Interviewer: The target is an LXG domain-containing protein from Cohnella, possibly just one domain of it: MEMVDRGQFIECLYREVGDMLSRAKQTYLTDSETLQKLDMVYGGVETIKHRFPSSEAWWEQAAAGLEEIRIRLVTMSENRLYTS

The starting antibody Fv is: VH: DVQLQESGPSLVKPSQTLSLTCSVTGDPFFSLLWSWIRKFPGNRLEYMGFVSNDGLTHYNPSLKSRISITRDTSKNQYYLDLNSVTTEDTATYYCANQALTYWGQGTLVTVSA VL: DIVLTQSPATLSVTPGNSVSLSCRASQSVSSYLHWYQQKSHESPRLLIKYASILVSGIPSRFSGSGSGTDFTLSINSVETEDFGMYFCQQSTRSLLTFGGGTKLEIK

Backbone model:
Amino acid sequence: MEMVDRGQFIECLYREVGDMLSRAKQTYLTDSETLQKLDMVYGGVETIKHRFPSSEAWWEQAAAGLEEIRIRLVTMSENRLYTS
Amino acid sequence: DVQLQESGPSLVKPSQTLSLTCSVTGDPFFSLLWSWIRKFPGNRLEYMGFVSNDGLTHYNPSLKSRISITRDTSKNQYYLDLNSVTTEDTATYYCANQALTYWGQGTLVTVSA
Amino acid sequence: DIVLTQSPATLSVTPGNSVSLSCRASQSVSSYLHWYQQKSHESPRLLIKYASILVSGIPSRFSGSGSGTDFTLSINSVETEDFGMYFCQQSTRSLLTFGGGTKLEIK
């Protein structure tokens, strides 16, 4: 995937993470509390994107939040089961 | 504005437990995962693992039998415990968010008899 | 583990000249490859996210390129404050890994 600017990259990452989160909700039914928390952060990224679309501050915070959700979902996939 | 600061002893004896604290100030907008990284003499960086706000942990497999990362949300702190240290654990230890955009200043821990 | 191999280990350059630093991944990391600068006694400083996206506040003489397994950090017209260590880092898996670093030093 080639990205020309940060805005277009963030839109692609947002869509990618949204798809991952949707698939996780269908796959990991017993982890609903964790996934609900990730869904709240995901919605928060959308809110910031709409309020401050051109701001330098929003893209970096949005990217960081999306990356944290993505890694959390990757970790769930890698572990298959929650290991406490 | 977010700031992280490591604290703990600078000298630990072999076979003991290395224990560090990361204090977080400010309000990171989307921080969910809190990490520890270390830098060995010779400039090699190693990701050690993370803890999530809800207690999920992930550890580097090379450390898994010895490492524990925990969080106290009431104090806005998270912790590293590394058991059974050897001189090969001498390093500068950093705390950071998972995206590695905010880093502490680092604390050198020397493991020596 | 995804191994990141940086080359060269040391790069000597006269200020004003341009340089390129290489990072190669043992398997595809897509665009989840990031670049950091670390000067003596400082914490790592993020320069480039996602292979090519310049972080706010980083001078435009820094740029990144690549995808998959081969990545490059370029510095156009190196300045004296640019000397130090440069690391690549990947985030495709929960186990984050770093390259071994390139030391940029004055020629």

Where does it sit?

Designer: On a mostly helical surface. VH meets a hydrophobic patch around the target's Val41 and the helix bearing Glu68 and Arg72, while VL reaches Phe9, Glu67, Arg70 and Glu78. Numbering is sequential along each chain; binder residues are marked VH or VL, and unmarked ones are the target's. All structures and binding effects here are computed from models, not measured.

Interviewer: With the starting design as the reference, does VL Tyr50Ala raise, lower or preserve binding?

Designer: It is predicted to preserve it, so the reference stays. The tyrosine packs on Phe9 and hydrogen-bonds to Glu67. Alanine keeps only the Phe9 contact, which suggests that bond is dispensable.

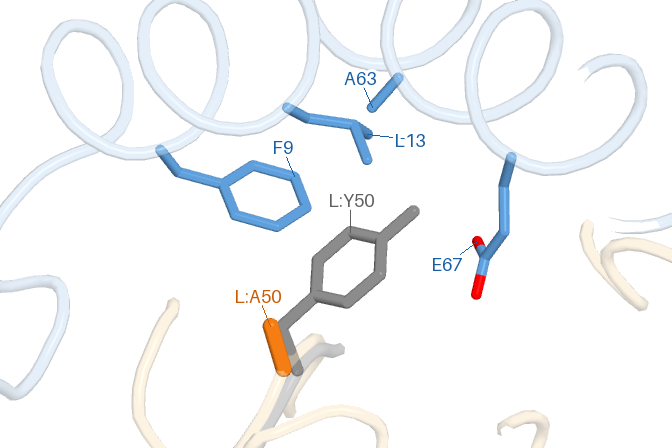
VL Tyr50Ala near Phe9 and Glu67, with the old side chain gray, the new one orange and target residues blue. Here and below, any dashes link polar atoms that lie close in one sampled model; the discussion ignores those that don't recur across predictions.

Interviewer: Your verdict on VL Ser94Val: tighter, looser or the same?

Designer: Looser, in the prediction. Serine hydrogen-bonds to Glu78 through both side chain and backbone. Valine loses both bonds, and its packing on Ile71, Val74 and Thr75 apparently cannot compensate.

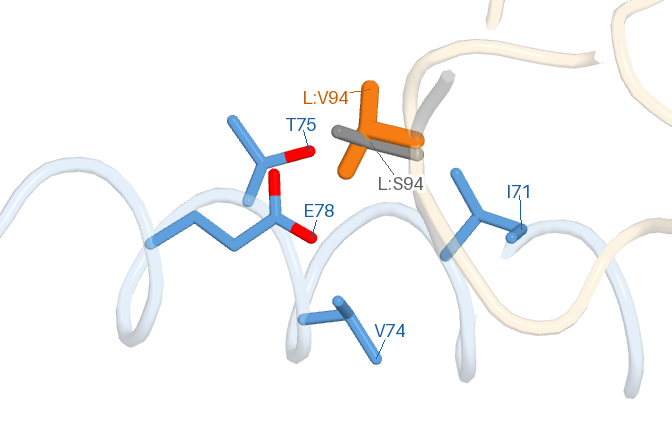
VL Ser94Val with Ile71, Val74, Thr75 and Glu78.

Interviewer: Evaluate VL Tyr32Val with VL Tyr50Leu: better binder, worse or equivalent?

Designer: A far worse predicted binder. VL Tyr32 normally bonds to Glu16 and lies against Arg70, but this variant cannot be placed reliably on the target. Since position 50 tolerates alanine, I suspect the loss of VL Tyr32, though the pair cannot prove it.

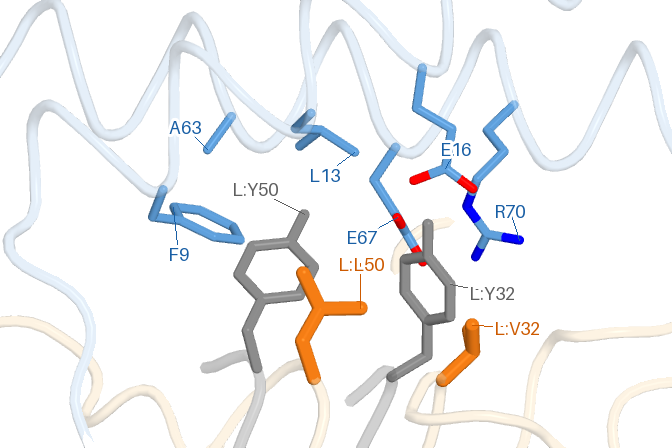
VL Tyr32Val and VL Tyr50Leu near Phe9, Glu16, Glu67 and Arg70.

Interviewer: Does VH Leu33Lys give the target a stronger partner than the reference?

Designer: No, a weaker one is predicted. Lysine keeps the backbone bond to Glu68 and adds a salt bridge there, but gives up leucine's packing on Glu68, Ile71 and Arg72. That fit seems worth more than the charge pair.

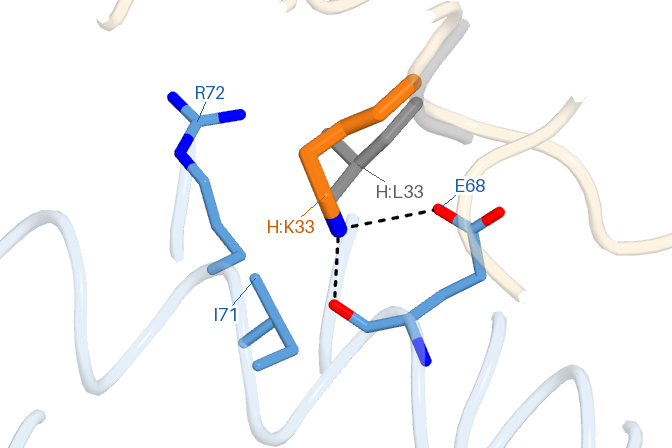
VH Leu33Lys with Glu68, Ile71 and Arg72.

Interviewer: What do VL Thr92Arg and VL Ser94Gly together do to binding?

Designer: They lower it in the model. Threonine only grazes Arg70 and Val74, whereas arginine brings a like charge close to Arg70. Glycine keeps the backbone bond to Glu78 but loses the side-chain bond and the Thr75 contact. Either mutation could be responsible.

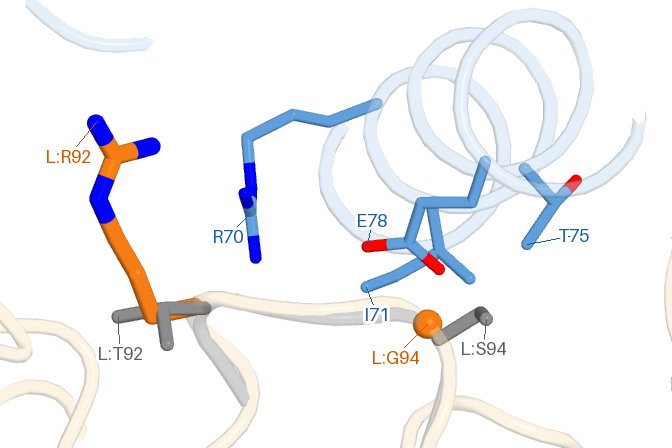
VL Thr92Arg and VL Ser94Gly near Arg70, Thr75 and Glu78.

Interviewer: Is VH Leu32Phe tighter, looser or the same?

Designer: Tighter, as modelled, and it becomes the reference. Leucine packs on Val41 and Glu68. The ring also reaches Leu38, Ile69 and Arg72 while keeping the backbone bond to Glu68, so it probably fills this largely hydrophobic pocket better. VH Ser31 and VH Asn97 gain bonds to Glu68 too.

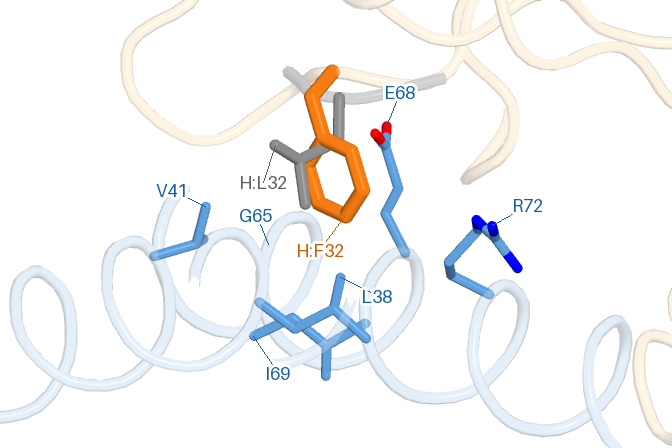
VH Leu32Phe among Leu38, Val41, Glu68, Ile69 and Arg72.

Interviewer: How do you rate VL Leu54Ile as a binder?

Designer: Equivalent in the prediction, and it is not kept. Both residues bond to Arg6 through the backbone, which either side chain can presumably support.

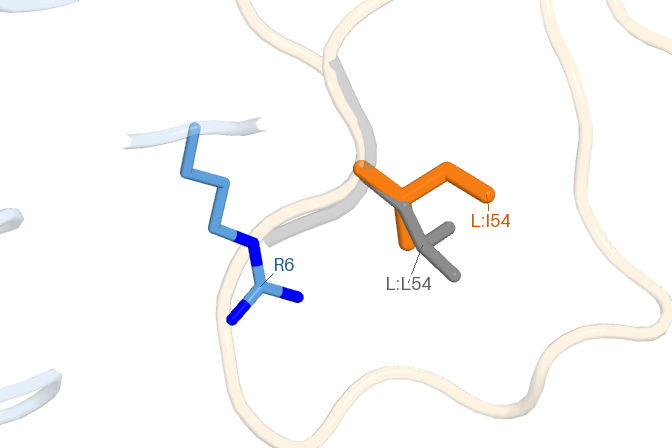
VL Leu54Ile beside Arg6.

Interviewer: Would VL Ser91Trp make a stronger partner?

Designer: No, the model gives a far weaker one. Tryptophan keeps the backbone bond to Arg70 and touches Ile71, but loses serine's side-chain bonds to Glu67 and Arg70. Some VH contacts go too, including VH Phe32 on Leu38, so its bulk may shift the whole interface.

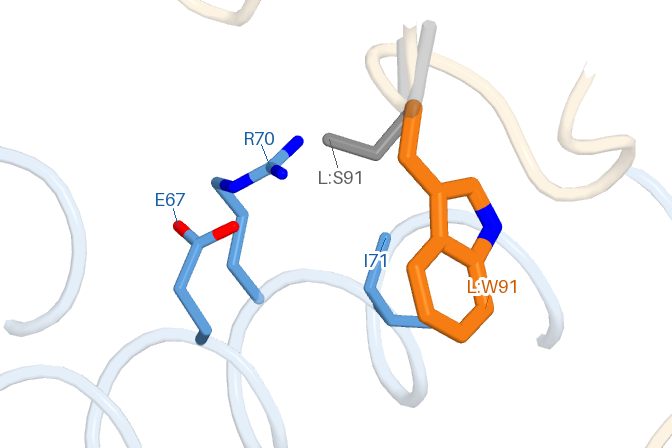
VL Ser91Trp with Glu67, Arg70 and Ile71.

Interviewer: Do VH Asp54Tyr and VL Tyr50Val raise, lower or preserve binding?

Designer: They lower predicted binding sharply. In the reference, the aspartate forms a salt bridge with Lys37, and VL Tyr50 lies on Phe9, Leu13 and Glu67. The variant has no trustworthy docking arrangement, so losing the bridge is only a possible cause.

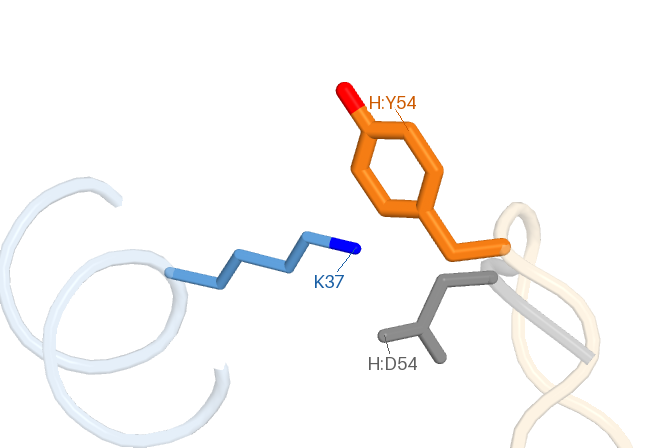
VH Asp54Tyr near Lys37, with the variant laid onto the earlier design's pose.

Interviewer: Your verdict on VL Tyr50Phe with VL Ser91Ala?

Designer: About the same computed binding, so the reference stands. Phenylalanine loses the bond to Glu67 but keeps the packing and adds Ala63. Alanine holds only the backbone bond to Arg70. With both hydroxyls apparently expendable, tryptophan's trouble at VL 91 looks more like size.

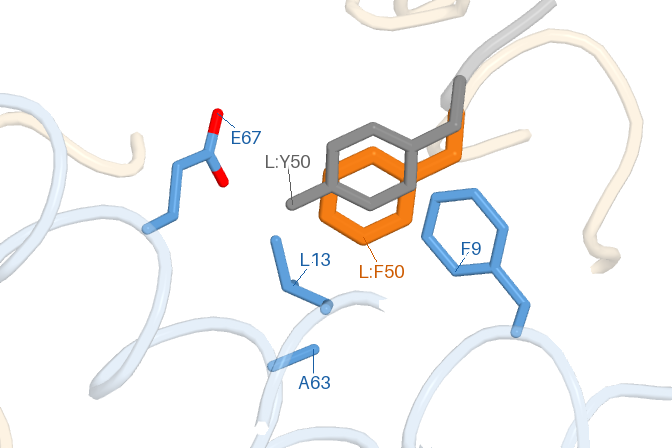
VL Tyr50Phe with Phe9, Leu13, Ala63 and Glu67.

Interviewer: Evaluate VH Phe32His with VL Arg93Tyr.

Designer: A worse binder, by prediction. The smaller, more polar histidine keeps Val41 and the backbone bond to Glu68 but loses the rest of the pocket. Either residue at VL 93 only skims the target, so histidine is the likelier cause.

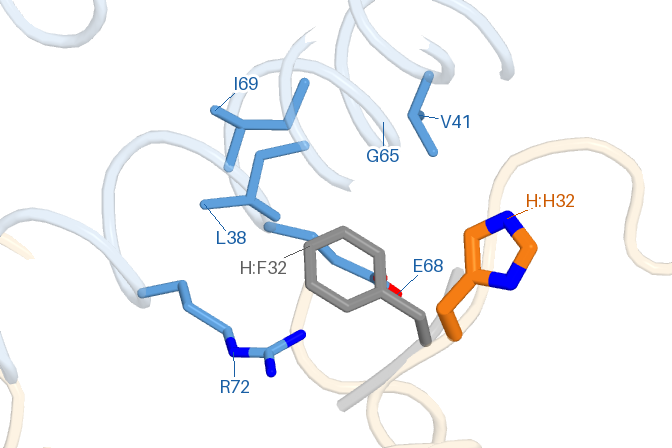
VH Phe32His among Leu38, Val41, Glu68, Ile69 and Arg72.

Interviewer: Is VH Leu33Ile a stronger partner than the reference?

Designer: No, it is expected to be weaker. Both residues pack on Glu68 and Arg72 and make the same backbone bond, so their contacts don't explain it. Branching nearer the backbone might disturb the loop.

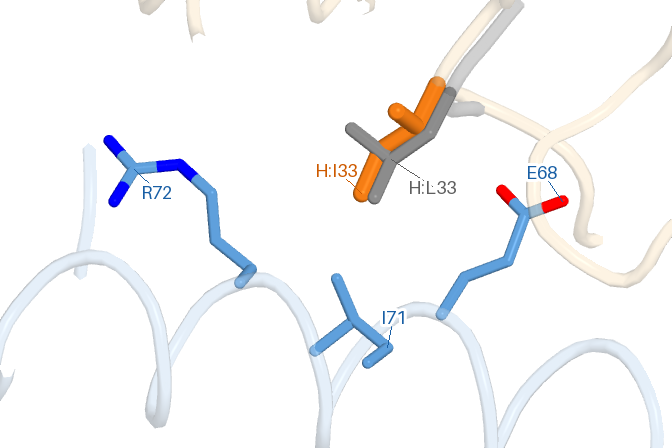
VH Leu33Ile with Glu68, Ile71 and Arg72.

Interviewer: Which way does binding go with VH Leu56Tyr and VL Ser31Asn?

Designer: Predicted binding rises, and both mutations enter the reference. Leucine packs only on Arg72, while tyrosine also covers Thr75 and hydrogen-bonds to Asn79. VL 31 goes from no stable contact to brushing Phe9. The tyrosine probably matters more, but it is not tested alone.

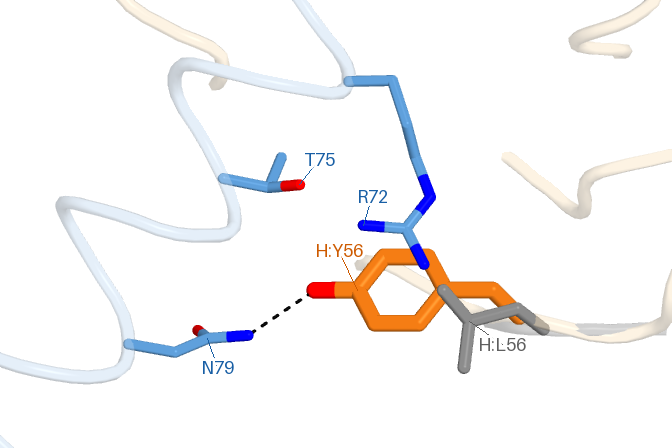
VH Leu56Tyr with Arg72, Thr75 and Asn79.

Interviewer: VH Phe32Tyr with VL Ile53Thr: tighter, looser or the same?

Designer: Looser in the model. Tyrosine keeps Leu38 and picks up Arg72 but no longer packs on Val41, Glu68 or Ile69. Threonine keeps Phe9 and loses Val4 and Trp59. Both add polarity at hydrophobic spots, so either may contribute.

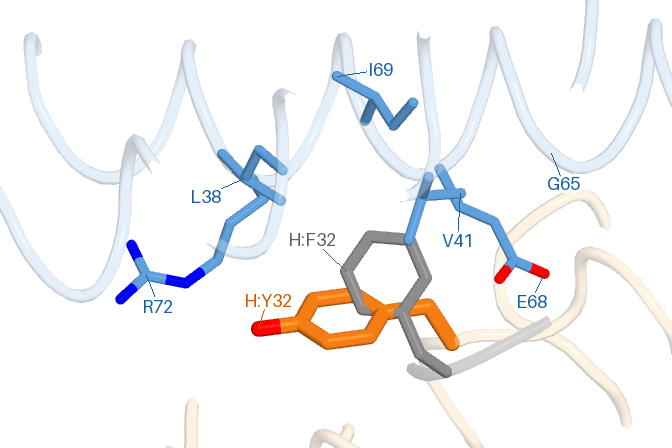
VH Phe32Tyr among Leu38, Val41, Ile69 and Arg72.

Interviewer: Do VH Ser31Lys and VL Tyr50Met make a better, worse or equivalent binder?

Designer: A worse one, as computed. Lysine hardly reaches Glu68, where serine makes a hydrogen bond, and methionine keeps Phe9 but loses Leu13. VH Phe32 also slips off Val41 and Ile69. I cannot separate the two mutations' effects.

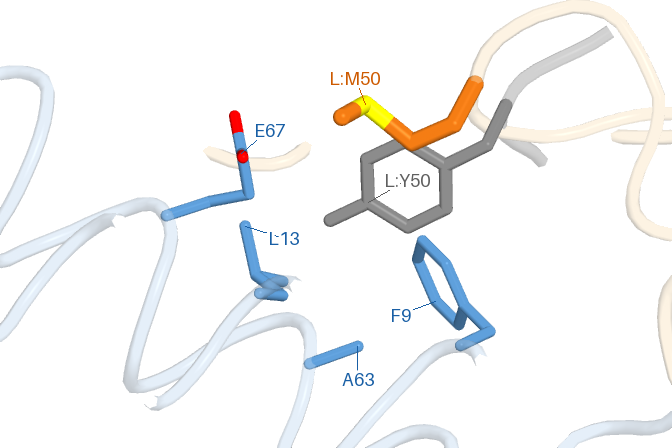
VL Tyr50Met with Phe9, Leu13, Ala63 and Glu67.

Interviewer: Does VH Phe32Tyr alone give a stronger partner?

Designer: No, the prediction is a weaker one. Of phenylalanine's packing, only Leu38 remains, and VH Ser31 loses its bond to Glu68. The added hydroxyl is enough to do harm, probably because the pocket accommodates a polar tip poorly.

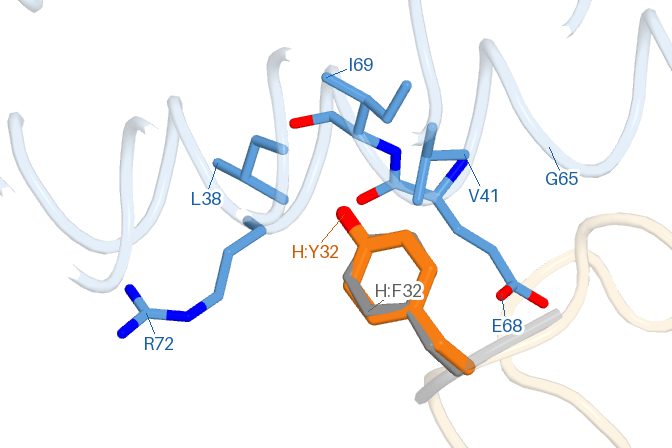
VH Phe32Tyr with Leu38, Val41, Glu68 and Ile69.

Interviewer: Do VL Ile53Leu and VL Ser56Gly raise, lower or preserve binding?

Designer: They preserve it in the model, and neither is kept. Leucine loses Val4 but still covers Phe9 and Trp59. Glycine retains the backbone bond to Glu60, so serine's side chain seems to add little.

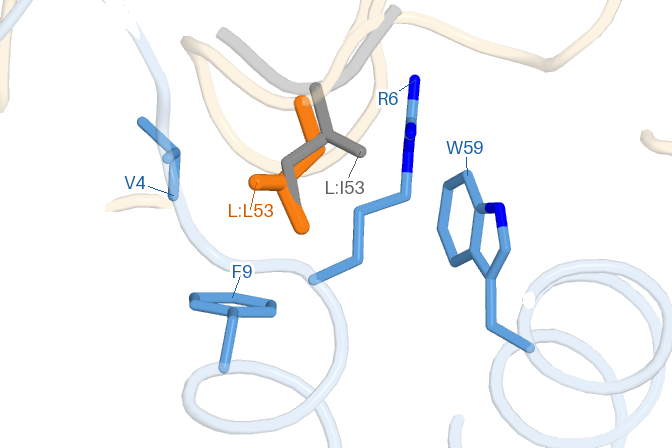
VL Ile53Leu with Val4, Arg6, Phe9 and Trp59.

Interviewer: Your verdict on VL Val55Ala with VL Ser56Val?

Designer: Tighter by prediction, so both are carried forward. VL 55 goes from grazing Arg6 and Glu60 to a backbone bond with Arg6. VL 56 trades its backbone bond to Glu60 for packing on Arg6, Glu56 and Trp59, and VH Asp27 and VH Phe29 gain backbone bonds to Gln61. The loop may sit more snugly, though the credit belongs to the pair.

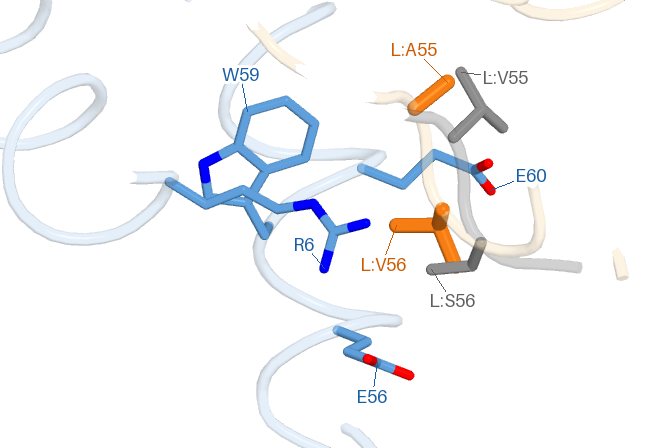
VL Val55Ala and VL Ser56Val with Arg6, Glu56, Trp59 and Glu60.

Interviewer: Which design is best overall?

Designer: That one, carrying VH Leu32Phe and Leu56Tyr with VL Ser31Asn, Val55Ala and Ser56Val. It is predicted to bind far better than the start, with a confidently modelled interface.

Its sequence is: VH: DVQLQESGPSLVKPSQTLSLTCSVTGDPFFSFLWSWIRKFPGNRLEYMGFVSNDGYTHYNPSLKSRISITRDTSKNQYYLDLNSVTTEDTATYYCANQALTYWGQGTLVTVSA VL: DIVLTQSPATLSVTPGNSVSLSCRASQSVSNYLHWYQQKSHESPRLLIKYASILAVGIPSRFSGSGSGTDFTLSINSVETEDFGMYFCQQSTRSLLTFGGGTKLEIK

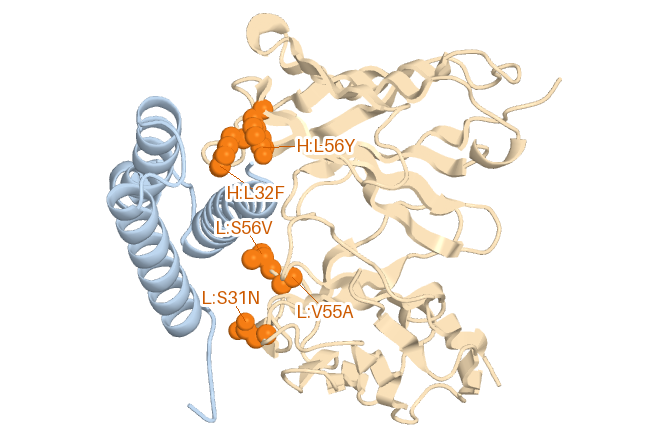
The final complex, target pale blue and binder pale orange, with side chains that differ from the start as orange spheres.

Interviewer: So what does this target want from a binder?

Designer: The predictions favor phenylalanine at VH 32 in the pocket of Leu38, Val41 and Ile69, leucine at VH 33, and serine at VL 94 for Glu78. As parts of pairs, they favor tyrosine at VH 56 reaching Asn79, and alanine and valine at VL 55 and 56 near Arg6 and Trp59. VL 91 appears to need a small residue and VL 53 a hydrophobic one, while VL 50 can spare its hydroxyl.

VH Phe29 and Phe30 also pack on the target but are never varied. VH Ser31, VH Asp54 and VL Tyr32 seem worth keeping, on evidence from pairs only. The predictions argue against polar rings at VH 32, lysine or isoleucine at VH 33, bulk at VL 91, giving up the bonds to Glu78, and possibly positive charge beside Arg70.